Substitutions in a minibinder against a YCII-related domain

The target is a YCII-related domain-containing protein from Propionibacteriales, and the sequence shown may be one domain of it. The binding site spans the face of a helix, the neighbouring strands and nearby loops. The binder is a helical minibinder of 83 residues. All structures and outcomes described here are predictions from a structural model and have not been verified by measurement.

Target sequence: MQFLISVMGDETGTATPEELAATAEFNQRLEAAGQFVFVDGLAAPSTATVVDARGEAPVITDGPFLETKEYLAGFWIIEAPDRETALRLAAEGSKACNGVVEVRPFQTL

Starting binder sequence: SRLEELKLKFYEFLANVLKENGISLIAAANALFAFEKAADDVDSEEEFKEKFKDMLKDILKNTDVDFDDIEDEIDELYDEFNQ

Predicted complex (target, then binder):
Amino acid sequence: MQFLISVMGDETGTATPEELAATAEFNQRLEAAGQFVFVDGLAAPSTATVVDARGEAPVITDGPFLETKEYLAGFWIIEAPDRETALRLAAEGSKACNGVVEVRPFQTL
Amino acid sequence: SRLEELKLKFYEFLANVLKENGISLIAAANALFAFEKAADDVDSEEEFKEKFKDMLKDILKNTDVDFDDIEDEIDELYDEFNQ
């Protein structure tokens, strides 16, 4: 089963050397256990563009879909046998990066 | 170890660069994860420094940062470490 672990950030966040090292080590542990699928961080919401082409002509609007204080800053995609394991891994990731995470299973099992 | 001391100085420098440029912690940790695997087999501290520069160049590729200035700061930090 694959799970999306979304990291919520804001503009007040500051990375410490300890958080960087702990998060890199968490990624190494995921890989060593066969639980690593993908990880990356996103550029700031100010770089986003909204595209709506459902009508006769595309509508393109600069900025994020919703203006929010907290936003999707990065994510893991992990392989885990069940939700209980995914939550345990998400707790490790949350501690490592000092961030709030959301765990959602992918629709296909 | 001496390499671990250099690593700590470089990671502090990295953290400051991320803060100044609004770089995601998750993106930087992903690049650091790849760098640490590559750095396990370096033959010298000079090679470690050069791989660290390569990692920072990649992290900063979509920014307006003058990478020549970053390289100079890393070289200066390394030279101070070797006094």
């Amino acid at each position: 089963m694959q799970f999306l672990i979304s990291v919520m950030g804001d503009e007040t966040g500051t990375a410490t050397p300890e958080e960087l090292a702990a998060t890199a080590e968490f990624n190494q542990r995921l890989e060593a256990a066969g639980q690593f699928v993908f990880v990356d961080g996103l550029a700031a919401p100010s770089t986003a563009t909204v595209v709506d082409a459902r009508g006769e002509a595309p509508v393109i609007t600069d900025g994020p879909f919703l203006e929010t204080k907290e936003y999707l800053a990065g994510f893991w995609i992990i392989e885990a046998p069940d939700r209980e394991t995914a939550l345990r891994l998400a707790a490790e990731g949350s501690k490592a990066c000092n961030g709030v995470v959301e765990v959602r299973p992918f629709q296909t099992l | 170890s001496r390499l671990e001391e250099l690593k700590l100085k470089f990671y502090e420098f990295l953290a400051n660069v991320l803060k100044e440029n609004g770089i995601s912690l998750i993106a930087a940790a992903n690049a650091l994860f790849a760098f640490e695997k590559a750095a396990d087999d370096v033959d010298s501290e000079e090679e470690f420094k050069e791989k660290f520069k390569d990692m920072l160049k990649d992290i900063l590729k979509n920014t307006d940062v003058d990478f020549d200035d970053i390289e100079d700061e890393i070289d200066e930090l390394y030279d101070e470490f070797n006094q």

In the starting design, the binder's first helix lies against target Pro17 and Leu20. A loop containing binder Ser24 leads into the second helix, which meets both the target helix and the strands. Each mutant is made from the parent, meaning the best design at that point. Target residues are labelled as such, and all others belong to the binder.

The first mutant combines Ser24 to Leu with Glu36 to Phe. Ser24 rests on target Gly41 and hydrogen bonds to the backbone of target Ala73, while Glu36, in the second helix, hydrogen bonds to target Gln28. The pair is predicted to render the binder far less potent at binding than the parent, and it is dropped. Leu24 lies against target Gly9 and Gly13, and Phe36 against target Ala24. Neither side chain can make the former hydrogen bond, which may explain the loss.

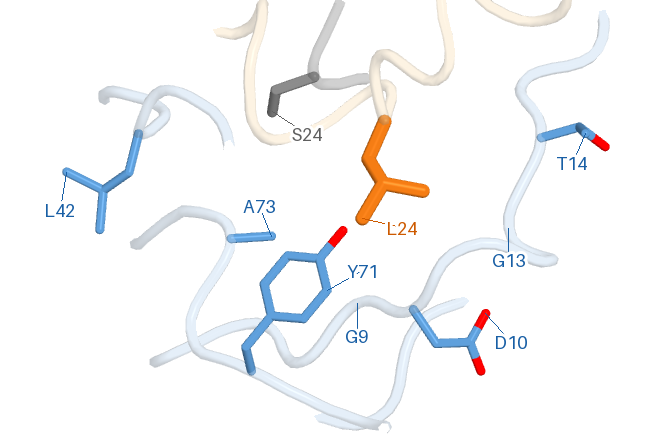
Ser24 to Leu is shown near target Gly9, Gly13 and Ala73, with the old side chain in gray, the new one in orange and target residues in blue. Throughout, dashed lines are the polar contacts of just the one model drawn; the discussion ignores those that don't recur across predictions.

Leu25 to Phe and Ile26 to Met alter the start of the second helix. Leu25 sits among target Ala15, Glu19, Thr23 and Cys97, and Ile26 reaches target Val7, Asp40, Gly41, Gly74, Trp76 and Cys97. With these substitutions, predicted binding improves, and the mutant becomes the parent. Phe25 keeps the leucine's contacts and adds target Leu20. Met26 retains only target Val7, Gly74 and Trp76, and Ser24 loses its hydrogen bond. A larger ring and a flexible, unbranched chain may fit this mostly nonpolar region better, although their contributions cannot be separated.

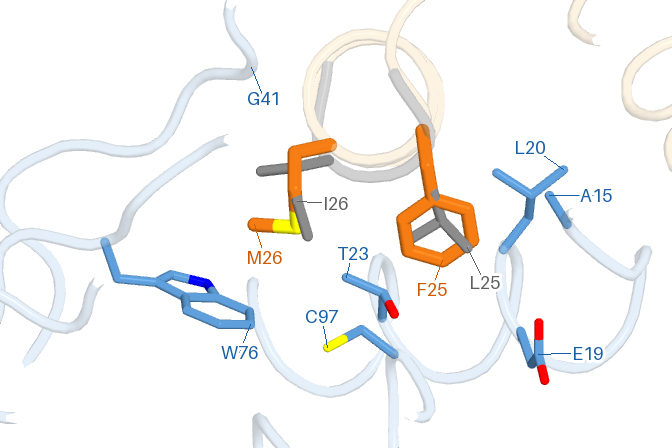
Leu25 to Phe and Ile26 to Met are shown with target Leu20, Thr23, Trp76 and Cys97.

Ser24 to Asn changes the loop residue that still rests on target Gly41. In this mutant, modelled target binding is greatly diminished, and the parent is kept. Asn24 touches target Gly41 and Leu42 and hydrogen bonds to the backbone of target Leu42 and Ala73. These apparently favorable contacts do not explain the result.

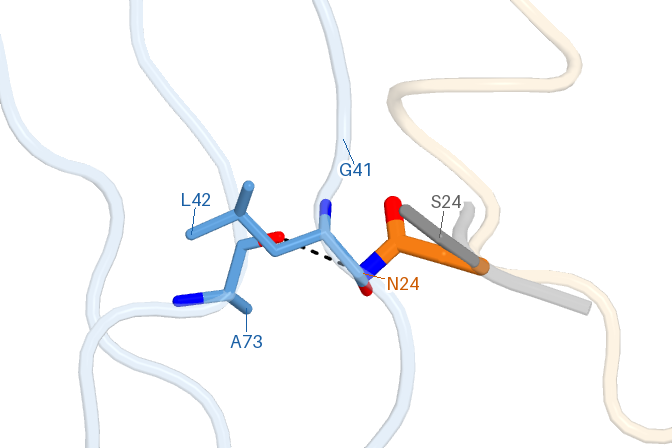
Ser24 to Asn is shown with target Gly41, Leu42 and Ala73.

Ala28 to Arg and Phe33 to Lys both lie in the second helix. Ala28 only grazes target Leu20, whereas Phe33 spreads across target Ala24, Asn27, Gln28, Glu31 and Phe36. The variant's affinity is estimated to be far lower than that of the parent, which stays. The model cannot place this mutant reliably, so its contacts are unknown. Removing the broad aromatic contact and putting a bulky charge near a target leucine are both plausible causes.

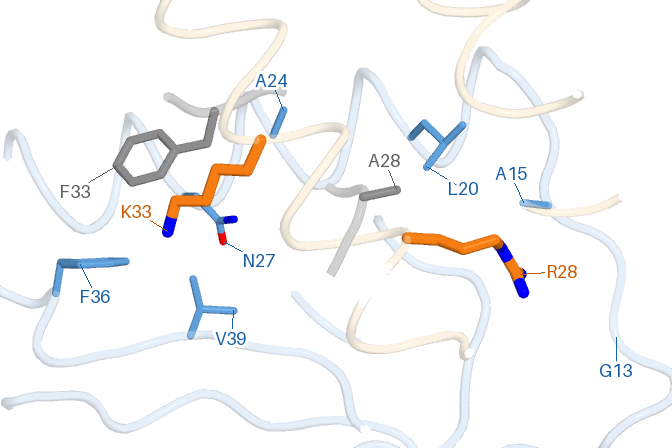
Ala28 to Arg and Phe33 to Lys are shown with the mutant laid onto the parent's pose, near target Leu20, Ala24, Asn27 and Phe36.

Glu12 to Leu replaces a first-helix residue that lies against target Pro17. Swapping in leucine is expected to leave a much weaker binder, so Glu12 stays. Leu12 touches the same proline, and the contacts offer no reason for the difference.

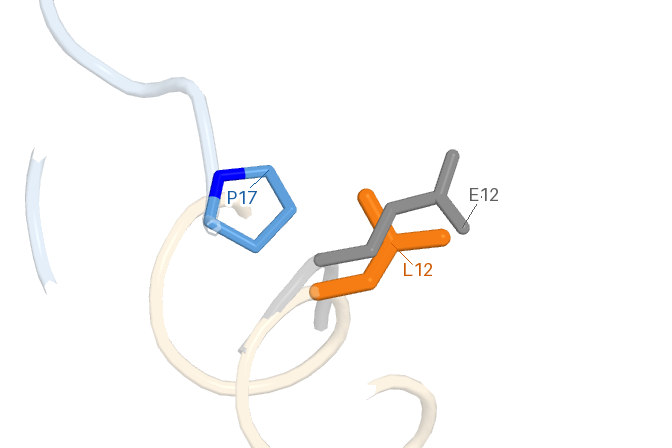
Glu12 to Leu is shown beside target Pro17.

Ser24 to Lys is paired with Leu32 to Val. Ser24 contacts target Gly41, and Leu32, in the second helix, contacts target Leu20 and Ala24. Introducing the pair sharply lowers predicted affinity, and neither substitution is kept. Lys24 hydrogen bonds to the backbone of target Glu11, while Val32 scarcely reaches target Ala24. Among other shifts, Asn30 loses its hydrogen bond to the backbone of target Val39. Valine may be too short for this position, and lysine may draw the loop toward a different partner.

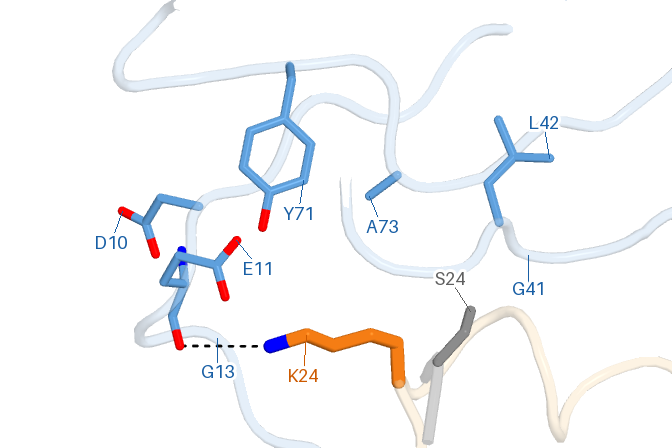
Ser24 to Lys is shown with target Glu11, Gly41, Leu42 and Ala73.

Met26 to Leu, Ala27 to Thr and Phe33 to Ser are made together. Met26 meets target Val7, Gly74 and Trp76, Ala27 sits against target Gly41, and Phe33 covers the patch between target Ala24 and Phe36. These substitutions are predicted to render the binder far less potent at binding, and the parent is unchanged. No dependable bound arrangement emerges. Serine probably cannot replace the ring's surface, and the two branched side chains may fit poorly against the strands.

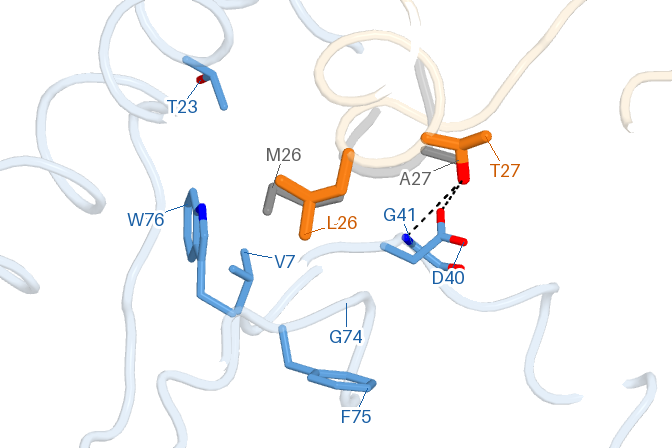
Met26 to Leu and Ala27 to Thr are shown with target Val7, Gly41, Gly74 and Trp76.

Tyr11 to Phe and Leu14 to Val modify the first helix, where Tyr11 touches target Pro17 and Ala21 and Leu14 touches target Leu20. With both, computed binding weakens greatly, and the mutant is set aside. Phe11 keeps only target Ala21, and Val14 has no consistent contact. Leu18 also leaves target Leu20, although Lys19 gains a hydrogen bond to the backbone of target Ala15. Reduced nonpolar cover of target Leu20 is a likely contributor.

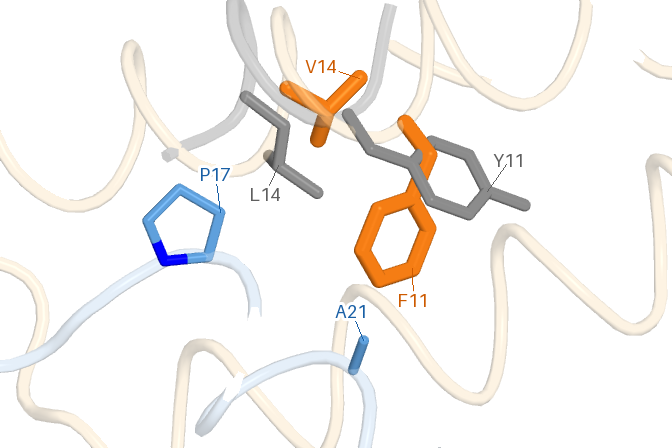
Tyr11 to Phe and Leu14 to Val are shown near target Pro17 and Ala21, with the parent laid onto the mutant's pose.

Phe25 to Leu comes with Asn30 to Gln. Phe25 occupies the pocket formed by target Ala15, Glu19, Leu20, Thr23 and Cys97, and Asn30, midway along the second helix, hydrogen bonds to the backbone of target Val39. In this mutant, predicted target binding is roughly preserved, and the parent is retained. Leu25 reaches the same pocket residues, while Gln30 only brushes target Phe36, Val39 and Asp40. Met26 gains a contact with target Phe75 and a backbone hydrogen bond with target Gly41, which may offset the lost bond.

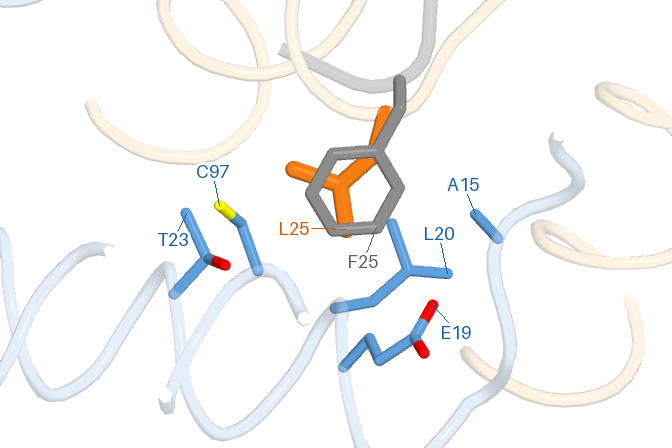
Phe25 to Leu is shown with target Ala15, Glu19, Leu20, Thr23 and Cys97.

Phe25 to Ile and Phe33 to Gln replace the ring in that pocket and the ring between target Ala24 and Phe36. The variant's affinity is estimated to be far below the parent's, and it is not carried forward. Ile25 keeps the pocket contacts. Gln33 touches target Asn27 and Phe36 and hydrogen bonds to target Glu31, but no longer meets target Ala24 or Gln28. Asn30 loses its hydrogen bond as well. The new polar contact may be a poor trade for aromatic packing, though isoleucine's shape could also matter.

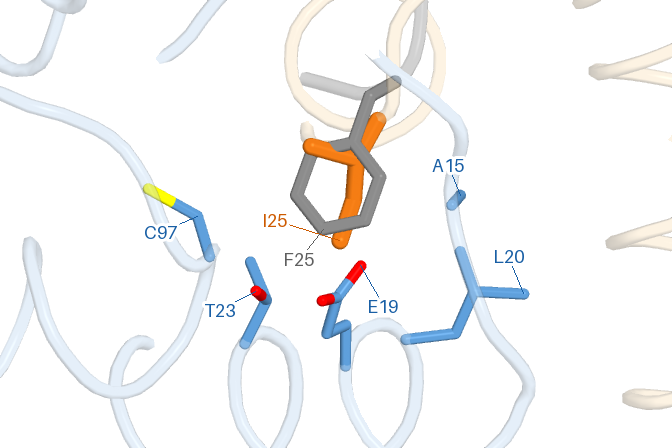
Phe25 to Ile is shown with target Ala15, Glu19, Leu20, Thr23 and Cys97.

Leu18 to Met and Leu32 to Phe change one leucine in each contacting helix. Both touch target Leu20, and Leu32 also touches target Ala24. Swapping in this pair is expected to leave a much weaker binder, so the parent stands. Met18 makes only a glancing contact with target Ala15, and Phe32 has no stable partner on the target. The loss of packing around target Leu20 is a plausible cause, since longer or larger side chains help only if they fit.

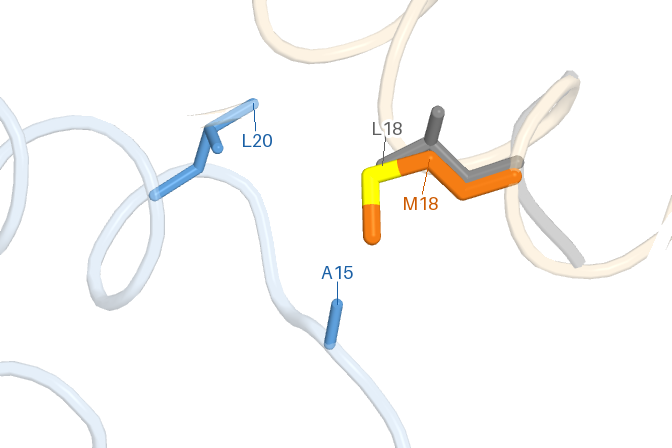
Leu18 to Met is shown with target Ala15 and Leu20.

Glu12 to Arg, Phe25 to Trp and Leu32 to Ile are combined. The original residues contact, respectively, target Pro17, the pocket beside target Cys97, and target Leu20 and Ala24. Introducing all three greatly lowers modelled affinity, and none is kept. Arg12 still touches the proline, Trp25 loses target Glu19, and Ile32 only skims the leucine's partners. Leu18 separates from target Leu20, and Ala29 from target Thr23. The bulky indole or the altered branching at position 32 may loosen the fit, and the charge reversal could contribute.

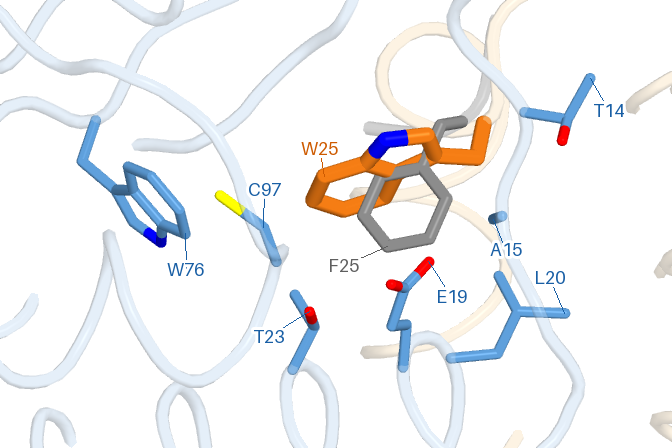
Phe25 to Trp is shown with target Ala15, Glu19, Leu20, Thr23 and Cys97.

Asn30 to Gln is next paired with Phe33 to Arg. Asn30 bonds to the backbone of target Val39, and Phe33 lies along the target helix and against target Phe36. The pair is predicted to render the binder far less potent at binding, and it is discarded. Gln30 touches the strand only lightly. Arg33 forms a salt bridge with target Glu31 and keeps target Phe36, but gives up target Ala24, Asn27 and Gln28. Because Gln30 is tolerated alongside Leu25, loss of the ring is the likelier cause.

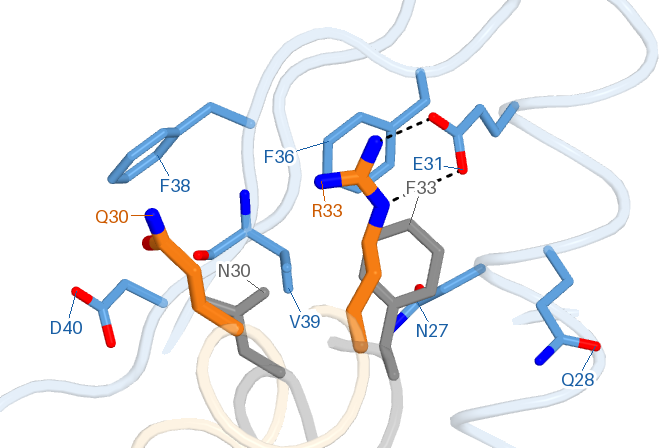
Asn30 to Gln and Phe33 to Arg are shown with target Asn27, Glu31, Phe36 and Val39.

Ser24 to Thr and Phe33 to Met alter the loop contact with target Gly41 and the same patch on the target helix. With these substitutions, predicted binding weakens greatly, and the parent remains. Thr24 makes only marginal contacts, and Met33 keeps target Asn27, Glu31 and Phe36 but misses target Ala24 and Gln28. Leu18 also loses target Leu20. Methionine may lack the flat surface this patch suits, although threonine may share responsibility.

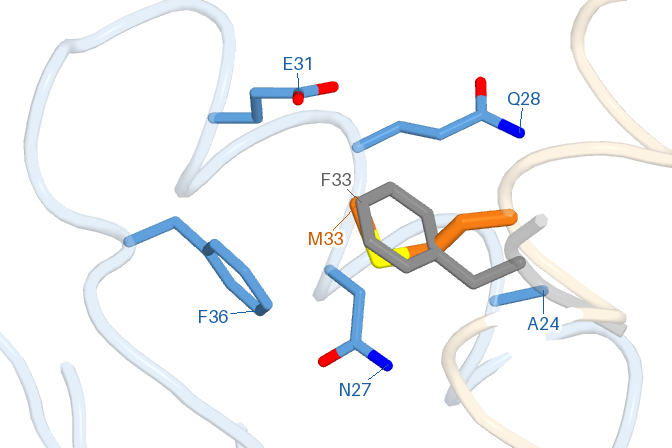
Phe33 to Met is shown with target Ala24, Asn27, Gln28, Glu31 and Phe36.

Tyr11 to Ile replaces the first-helix ring that contacts target Pro17 and Ala21. In this mutant, computed target binding is enhanced, and it becomes the parent. Ile11 touches only target Pro17. The gain belongs to this substitution, but no added contact explains it. A compact aliphatic side chain may simply sit more easily beside the proline.

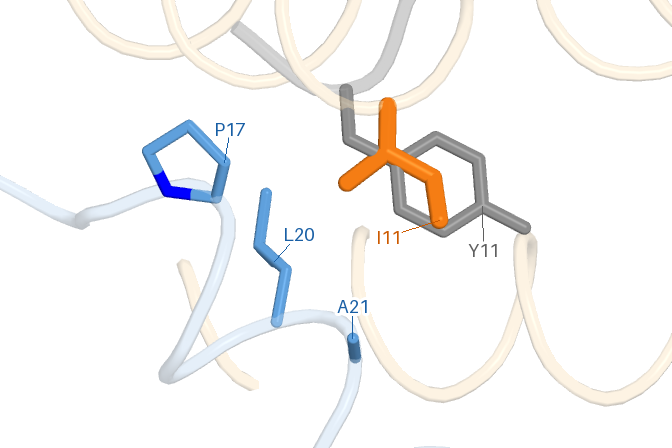
Tyr11 to Ile is shown with target Pro17, Leu20 and Ala21.

Leu18 to Val, Lys19 to Arg and Ser24 to Asn change the end of the first helix and the loop. In the new parent, Leu18 contacts target Ala15 and Leu20, Lys19 grazes target Thr14, and Ser24 rests on target Gly41. The variant's affinity is estimated to be higher than that of the parent, and all three substitutions are kept. Val18 retains target Ala15, while Arg19 lies against that residue and hydrogen bonds to its backbone. Asn24 bonds to the backbone of target Leu42 and Ala73. These bonds may anchor the region together. However, Asn24 makes the same bonds in the much poorer single mutant, so its value appears to depend on the residues at positions 11, 18 or 19.

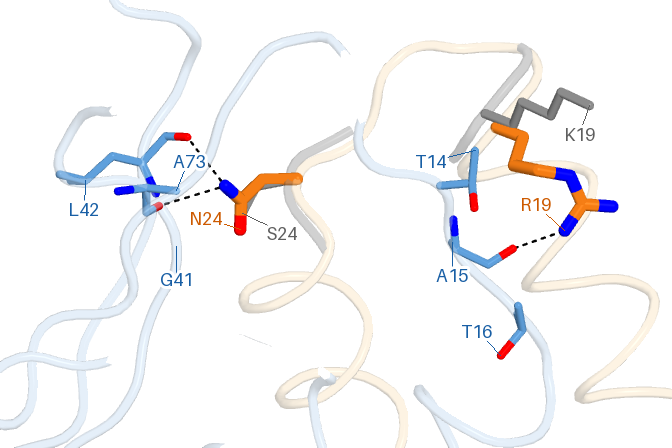
Lys19 to Arg and Ser24 to Asn are shown with target Ala15, Gly41, Leu42 and Ala73.

This mutant is the best design overall, with a confidently modelled interface and predicted binding far better than that of the starting design. It carries Tyr11 to Ile, Leu18 to Val, Lys19 to Arg, Ser24 to Asn, Leu25 to Phe and Ile26 to Met.

Final binder sequence: SRLEELKLKFIEFLANVVRENGINFMAAANALFAFEKAADDVDSEEEFKEKFKDMLKDILKNTDVDFDDIEDEIDELYDEFNQ

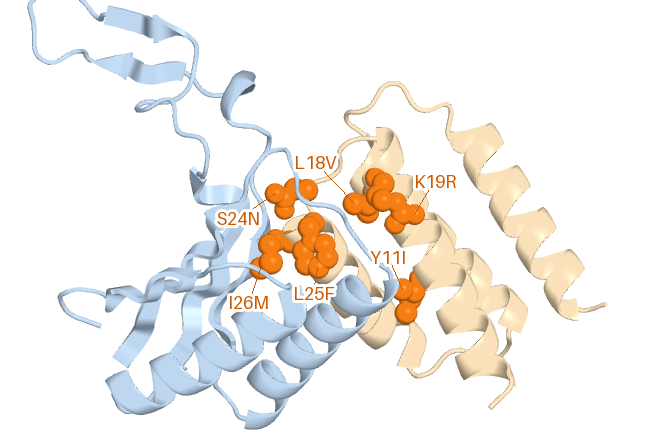
The final complex is shown with the target in pale blue, the binder in pale orange and the side chains that differ from the start as orange spheres.

For this target, the predictions favor a nonpolar interface carried mainly by the binder's second helix. Met26 lies on the strands at target Val7, Gly74 and Trp76. Phe25 fills the adjacent pocket, where leucine also appears acceptable. Leu14 and Leu32 cover target Leu20, and Phe33 provides a flat aromatic surface between the target helix and target Phe36. Every mutant replacing Leu14, Leu32 or Phe33 is predicted to bind far more weakly, although each also carries another substitution. Beside target Pro17, the predictions prefer isoleucine to tyrosine at position 11 and glutamate to leucine at position 12.

Around this core, the favored design uses polar side chains. Arg19, Asn24 and Asn30 reach the target backbone, while Glu36 and Lys37 pair with target Gln28 and Glu31. Asn24 is favored only in the company of Ile11, Val18 and Arg19. The predictions argue against trading the Phe33 ring for a hydrogen bond or salt bridge, reshaping Leu32, making the polar edge hydrophobic, or assuming that an added hydrogen bond is enough to improve binding.